# Tuning a minibinder against a Phaeodactylibacter glyoxalase

The surface this binder covers on a glyoxalase from Phaeodactylibacter combines a loop near the start of the chain with several helices, where lysines and arginines sit among glutamates and some hydrophobic side chains. The binder is a helical, 64-residue miniprotein.

Target sequence: MTDDQKISIRPEVLTKDIESTPAEHFQNATLRPVLKLQNELLQAVFLHMMDKRKVSFRQQSPQDQAAQIKHSLSKDKRLRFQLLGVVIGQFTTAEYTEFLALEQEAVRRIFTMMAQRLKDGLIKTT

Starting binder: SKEEFLKSYFKTLDEDRQDTFNEAVSKFGGKAKNPENLLIRILNWLDIEIEELDAVLAEFRKVQ

Here is the predicted structure of the unmutated complex.
């Protein structure tokens, strides 16, 4: 699959056209489309890990579910590596080079955005 | 005021989004051309979808 083909399958993420830093560009041009593309798979990976850890996630209150997502994404090393791999696996080699230039900042942004998207997708509000 | 609008919007966010808002202000506040430019950068940094971004921006533009 060519780099152009990899990008072509991503959902469009519309942003206002403004001057931006490399971190803003990477987030808006790469991370947001990739996280949106992988949203269902990221949810499935998270829920499977909850099953493996014997966590009754679906029966938790919305507050406990939010705390569980935050805790697991910060403390569960095996889950973190799987989730990060799902995201990075969608990068082109050029995007991976951009990622490496930002590295720890980009990893932190990935997990911050992923946590919000998991909360939005998995926590039902009444 | 536009400043009061931003303070009011900030208070509507959950704690994690408030942290992200504050991070964006810290990173981009000195680089922004004007208050509207800063707001757009904050909303993008928050990963806000364009429909909500446009709605917030429309309300911001109504303030003196």
């Amino acid at each position: 699959m060519t780099d152009d083909q990899k990008i072509s399958i991503r959902p469009e993420v519309l942003t206002k056209d403004i001057e931006s830093t490399p971190a803003e560009h990477f987030q808006n041009a790469t991370l947001r489309p990739v996280l949106k593309l992988q949203n269902e798979l990221l949810q499935a990976v998270f829920l499977h890990m909850m099953d493996k850890r014997k966590v009754s996630f679906r029966q938790q209150s919305p507050q406990d579910q939010a705390a569980q997502i935050k805790h697991s994404l910060s403390k569960d090393k095996r889950l973190r590596f799987q989730l990060l791999g799902v995201v990075i696996g969608q990068f082109t080699t050029a995007e991976y080079t951009e990622f490496l230039a930002l590295e720890q900042e980009a990893v932190r942004r990935i997990f911050t955005m992923m946590a919000q998207r998991l909360k939005d997708g998995l926590i039902k509000t009444t | 005021s536009k400043e009061e609008f931003l303070k009011s919007y900030f208070k509507t966010l959950d704690e994690d989004r408030q942290d992200t808002f504050n991070e964006a202000v810290s990173k981009f506040g000195g680089k922004a051309k004007n208050p509207e430019n800063l707001l757009i950068r904050i909303l993008n940094w928050l990963d806000i979808e364009i429909e909500e971004l446009d709605a917030v921006l429309a309300e911001f533009r109504k303030v003196q």

Every structure and binding effect here is computed rather than measured. Swaps are always in the binder, and each variant is built on the current lead, the best design so far.

## 1. R41Y

R41, in helix 3, rests against target I18 and forms a salt bridge with target E24. Set against the starting design, R41Y is predicted to bind far worse. Tyrosine contacts both residues and hydrogen bonds to the target's E19 backbone, but cannot pair charges with E24. That loss, perhaps with the ring's bulk, probably explains the drop.

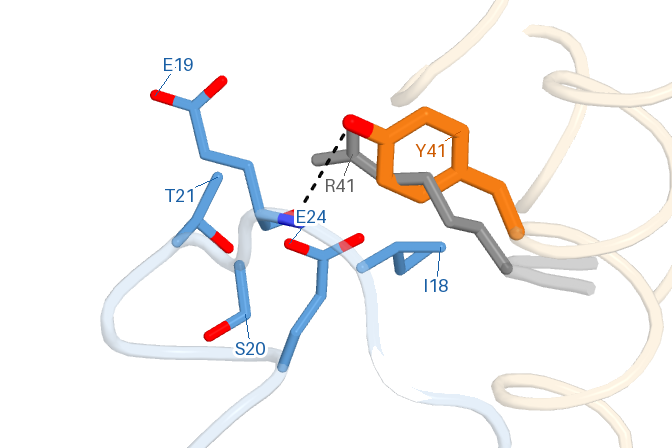
R41Y beside target I18, E19 and E24, with the old side chain gray, the new one orange and target residues blue. In every panel, a dashed line is a polar contact in that particular model; the text goes by what most predictions agree on, which may be fewer bonds.

## 2. N37E

N37, also in helix 3, only grazes target I18. Introducing N37E is expected to leave binding intact. Glutamate is just as peripheral, so its charge seems to have little to act on. The lead stands.

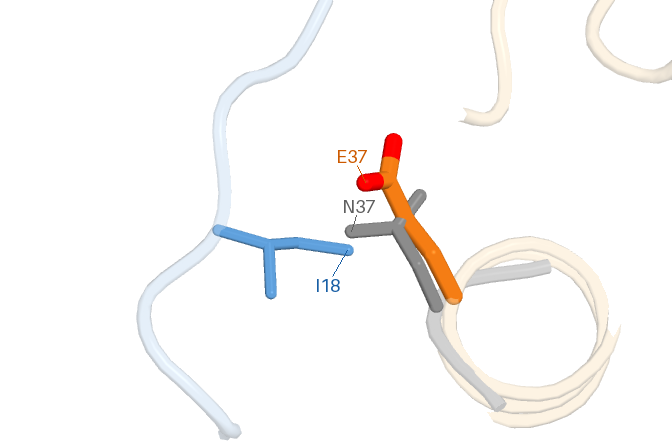
N37E near target I18.

## 3. E4D

E4, in helix 1, makes no lasting contact with the target. In the model, E4D appears neutral and is not kept. Aspartate preserves the charge and likewise stays clear of the interface.

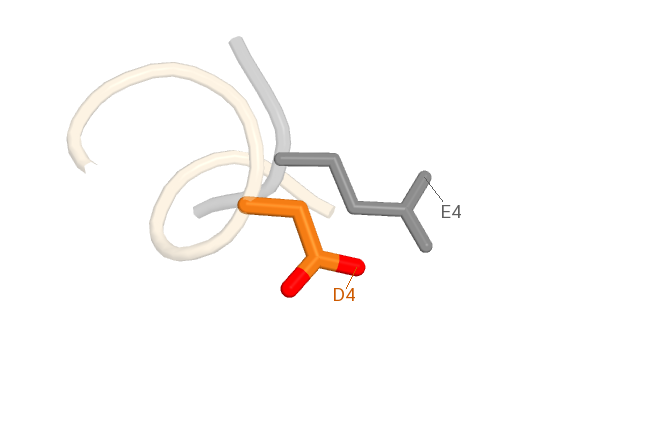
E4D, with no target residue close enough to draw.

## 4. D14E

The loop residue D14 brushes target Q116. With D14E, predicted binding is about as tight as the current lead's. The longer acid hydrogen bonds to Q116 and pairs with target K119, but exposed polar contacts may barely repay the water they displace. D14 stays.

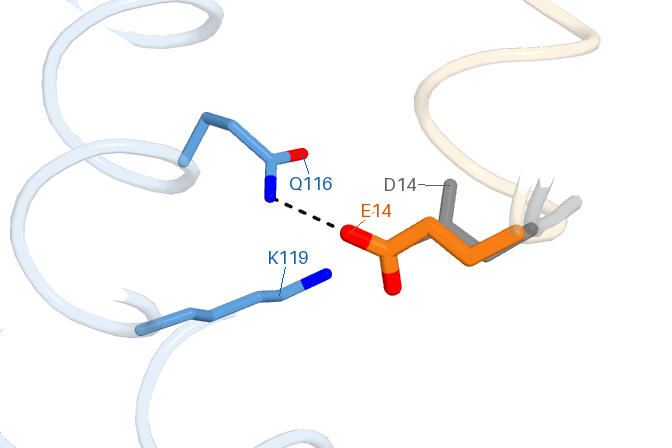
D14E with target Q116 and K119.

## 5. R17Y, K31Q, W45Q and D54Y

On the target, R17 engages Q116 and D120, K31 leans on T21, and D54 pairs with K16. W45, in helix 3, lies across target A23, E24, Q27 and R109. Against the current lead, this variant's computed binding is far inferior. No reliable pose emerges, so its contacts are unknown. Losing the broad tryptophan ring is a plausible cause, though the swaps cannot be separated.

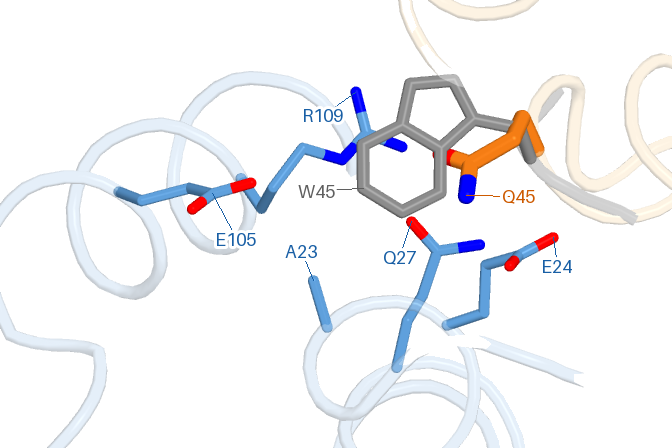
W45Q laid onto the earlier design's pose, with target A23, E24, Q27 and R109.

## 6. K27H, F28K, W45H and I48Y

In helix 2, K27 pairs with target E105 and F28 covers target T21 and E24. W45 fills the neighboring patch, and the I48 backbone hydrogen bonds to target R32. Together, these swaps are predicted to lower binding sharply. Y48 keeps the backbone bond, but H27 makes only glancing contact, K28 loses hold, and H45 reaches only target E24. Stripping two large rings from one patch probably hurts, although no swap is isolated.

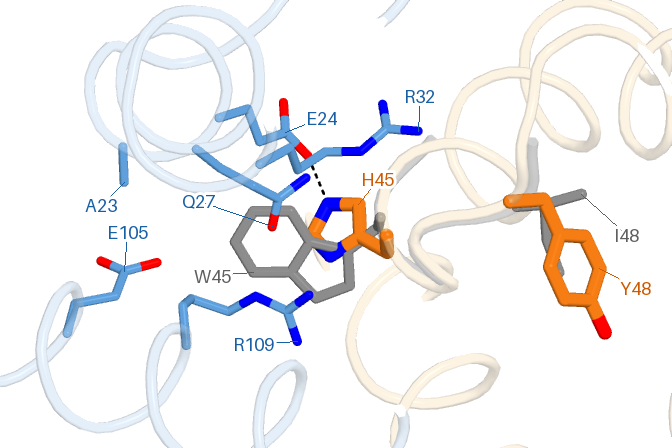
W45H and I48Y with target A23, E24, Q27, R32 and R109.

## 7. D54N

D54, in helix 4, forms a salt bridge with target K16. D54N appears neutral in the prediction and is dropped. Asparagine hydrogen bonds to the same lysine, suggesting that a polar partner is enough.

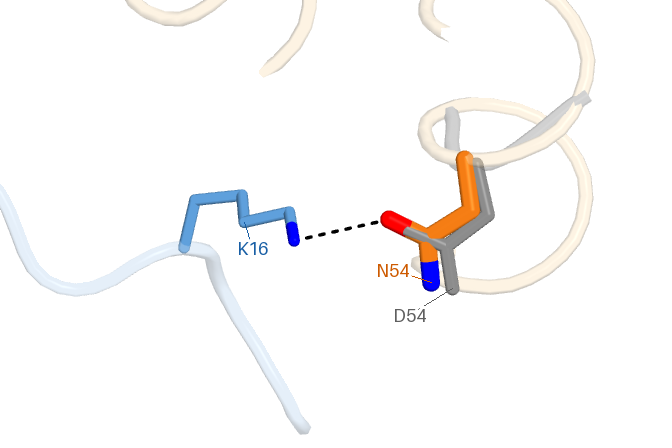
D54N beside target K16.

## 8. K27N, K31Y, E49D and I50Y

On the target, K27 pairs with E105, K31 touches T21, the loop residue E49 bridges K36 and R117, and I50 in helix 4 rests on L14 and T15. The variant is expected to bind about as well as the current lead, which stays. N27 and D49 give up their salt bridges, Y31 still meets target T21, and Y50 adds packing and a hydrogen bond with target K16. Gains and losses may cancel.

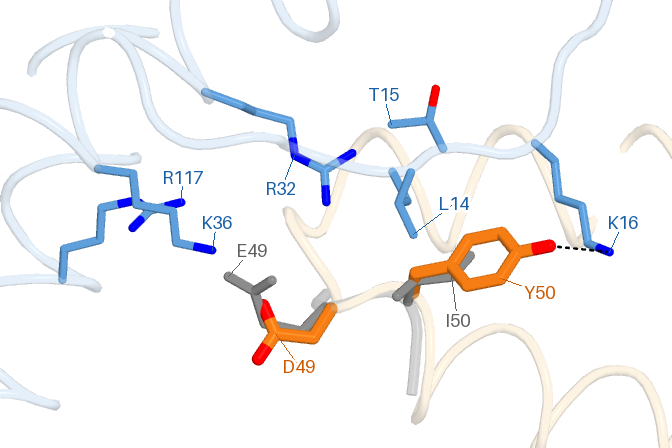
I50Y and E49D with target L14, T15, K16, R32, K36 and R117.

## 9. K31Q

K31 sits in a loop against target T21. Compared with the current lead, K31Q is indistinguishable in predicted binding and is set aside. Glutamine hardly reaches T21, so that contact seems dispensable, and this swap alone is unlikely to explain variant 5.

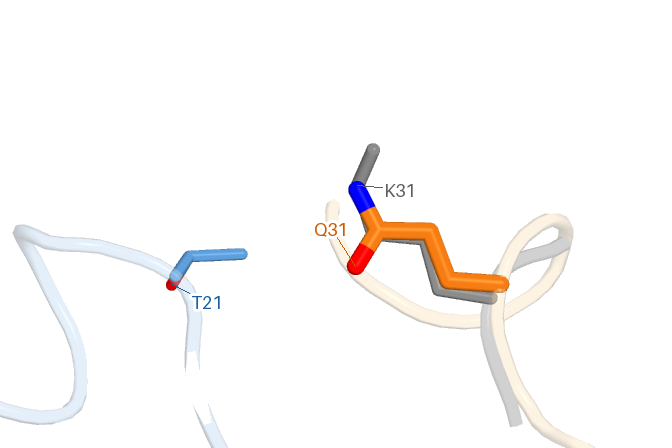
K31Q near target T21.

## 10. K31I

The same lysine, resting on target T21, now becomes isoleucine. K31I is predicted to raise binding and becomes the current lead. I31 only skims T21. Binder R41 shifts from target I18 toward E24 and the E19 backbone, but a similar approach in variant 8 brought no net gain. The contacts don't explain this result.

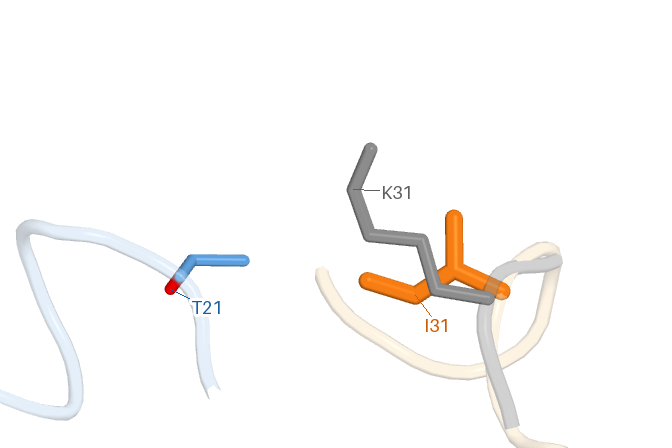
K31I near target T21.

## 11. S8R, R17Q, K27Q and A58E

S8 and A58 have no steady target partners, while R17 and K27, both in helix 2, pair with target D120 and E105 respectively. In the model, the combination appears to boost binding, and all four swaps carry forward. R8 and E58 remain off the interface, Q17 lies against target Q116, and Q27 grazes target E105. Binder D14 gains a salt bridge to target K119, and binder D16 settles against target K70. Less positive charge facing this basic surface may help, but no single swap can take credit.

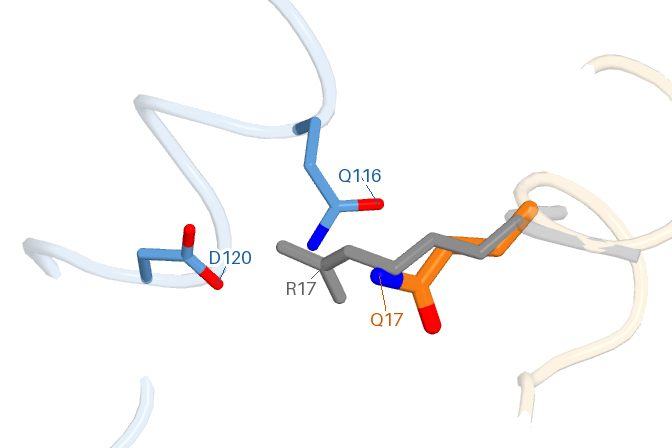
R17Q with target Q116 and D120.

## 12. L53F

L53, in helix 4, packs against target K16. With L53F, the binder is expected to hold less tightly than the current lead. Phenylalanine still touches K16, but binder I50 loses contact with target T15 and K16, so the ring may crowd its neighbor. L53 stays.

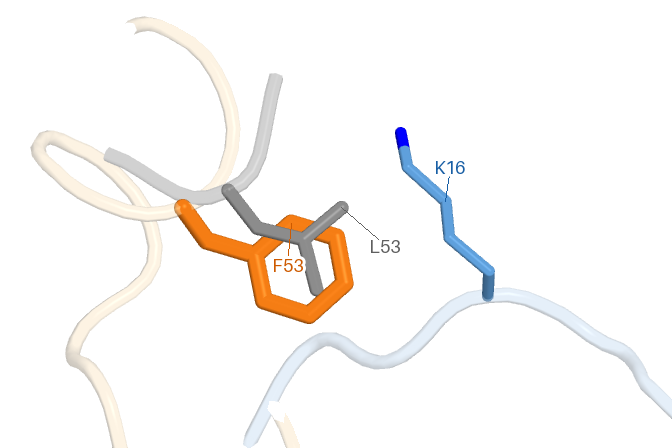
L53F against target K16.

## 13. N44Q

N44, in helix 3, rests on target T15, hydrogen bonds to target R32, and bonds through its backbone to target Q27. Against the current lead, N44Q has superior predicted binding and takes over. Glutamine keeps the T15 and Q27 contacts and trades R32 for a hydrogen bond to the target's K16 backbone. The extra methylene probably lets a slim amide reach the loop comfortably.

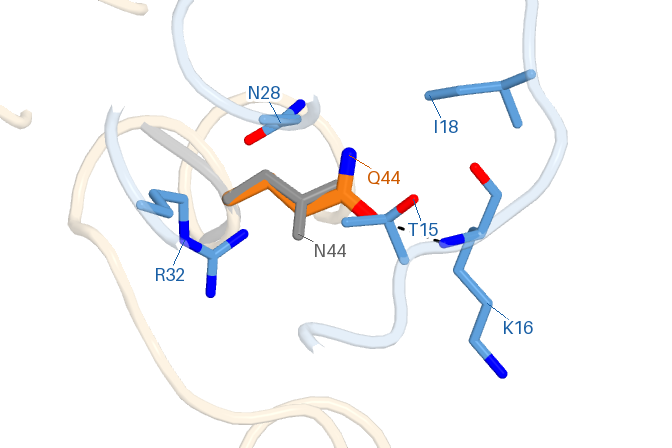
N44Q among target T15, K16, I18, N28 and R32.

## 14. Q17R

Q17 lies against target Q116. Restoring arginine is predicted to leave binding about the same, so Q17 stays. The bridge to target D120 returns, while binder D14 and E49 lose theirs to target K119 and R117. This suggests that R17Q alone does not account for the gain in variant 11.

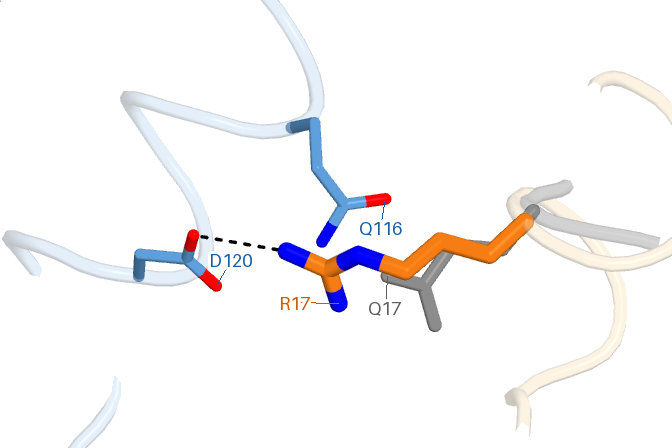
Q17R with target Q116 and D120.

## 15. I50L

I50 now contacts target L14, T15 and K16. As modelled, I50L appears neutral and is not adopted. Leucine loses T15 but keeps the other two, so similar hydrophobic bulk seems sufficient.

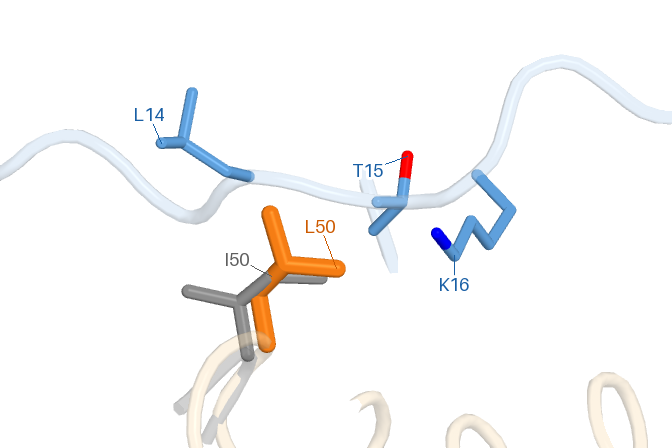
I50L beside target L14, T15 and K16.

## 16. Q44Y

Q44 touches target T15 and hydrogen bonds with target Q27 and the K16 backbone. The binder with Q44Y is predicted to bind far more weakly than the current lead. Tyrosine keeps those contacts and adds target I18 and N28, while binder D47 loses its packing against target R32. The K16 bond alone is evidently insufficient, and the ring may be too bulky for this spot.

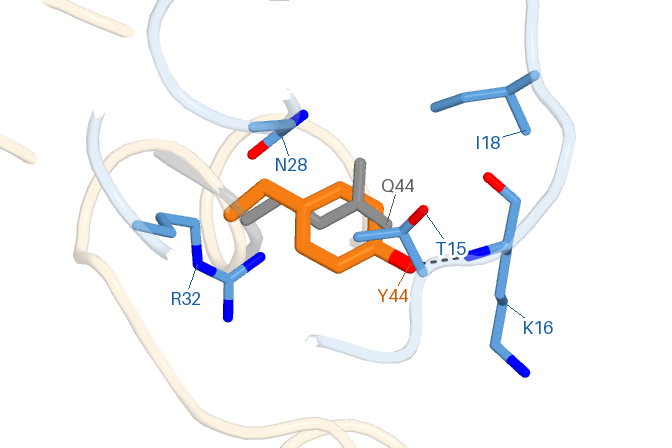
Q44Y among target T15, K16, I18, N28 and R32.

## What this target wants

The best design is variant 13, carrying S8R, R17Q, K27Q, K31I, N44Q and A58E. It has a confidently modelled interface and is predicted to bind far better than the start.

Final binder: SKEEFLKRYFKTLDEDQQDTFNEAVSQFGGIAKNPENLLIRILQWLDIEIEELDAVLEEFRKVQ

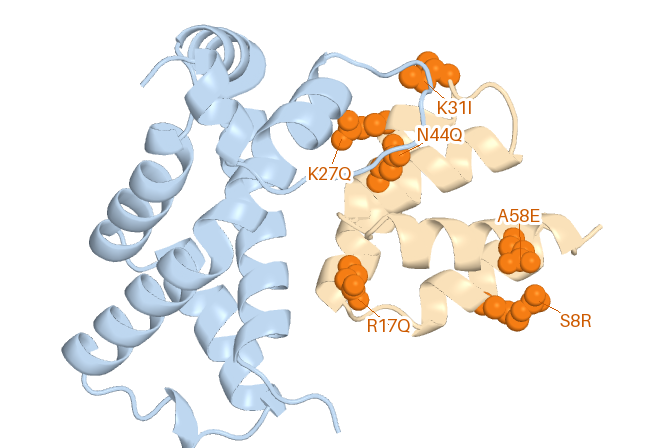
The final complex, with the target pale blue, the binder pale orange and the side chains that differ from the start as orange spheres.

The predictions favor an interface built around helix 3: arginine at 41 for target E24, glutamine at 44 for the target's loop, and tryptophan at 45 across target A23, E24, Q27 and R109. Support for W45, and for F28 nearby, comes only from contacts and combined swaps. Aliphatic I40, I50 and L53 cover the target's L14 to I18 stretch, with leucine also tolerated at 50. Isoleucine is favored at 31, for unclear reasons.

Around this core, the models place acids opposite the target's bases: binder D14 and D16 at the K70 and K119 patch, E23 at R108 and R109, and D47 and E49 at R32, K36 and R117. Most of these pairs are not tested individually, and the salt bridges from binder positions 17, 27 and 54 look dispensable.

The predictions argue against tyrosine at 41 or 44, phenylalanine at 53, and changes that strip away the W45 patch. Extra contacts alone do not make a design better here.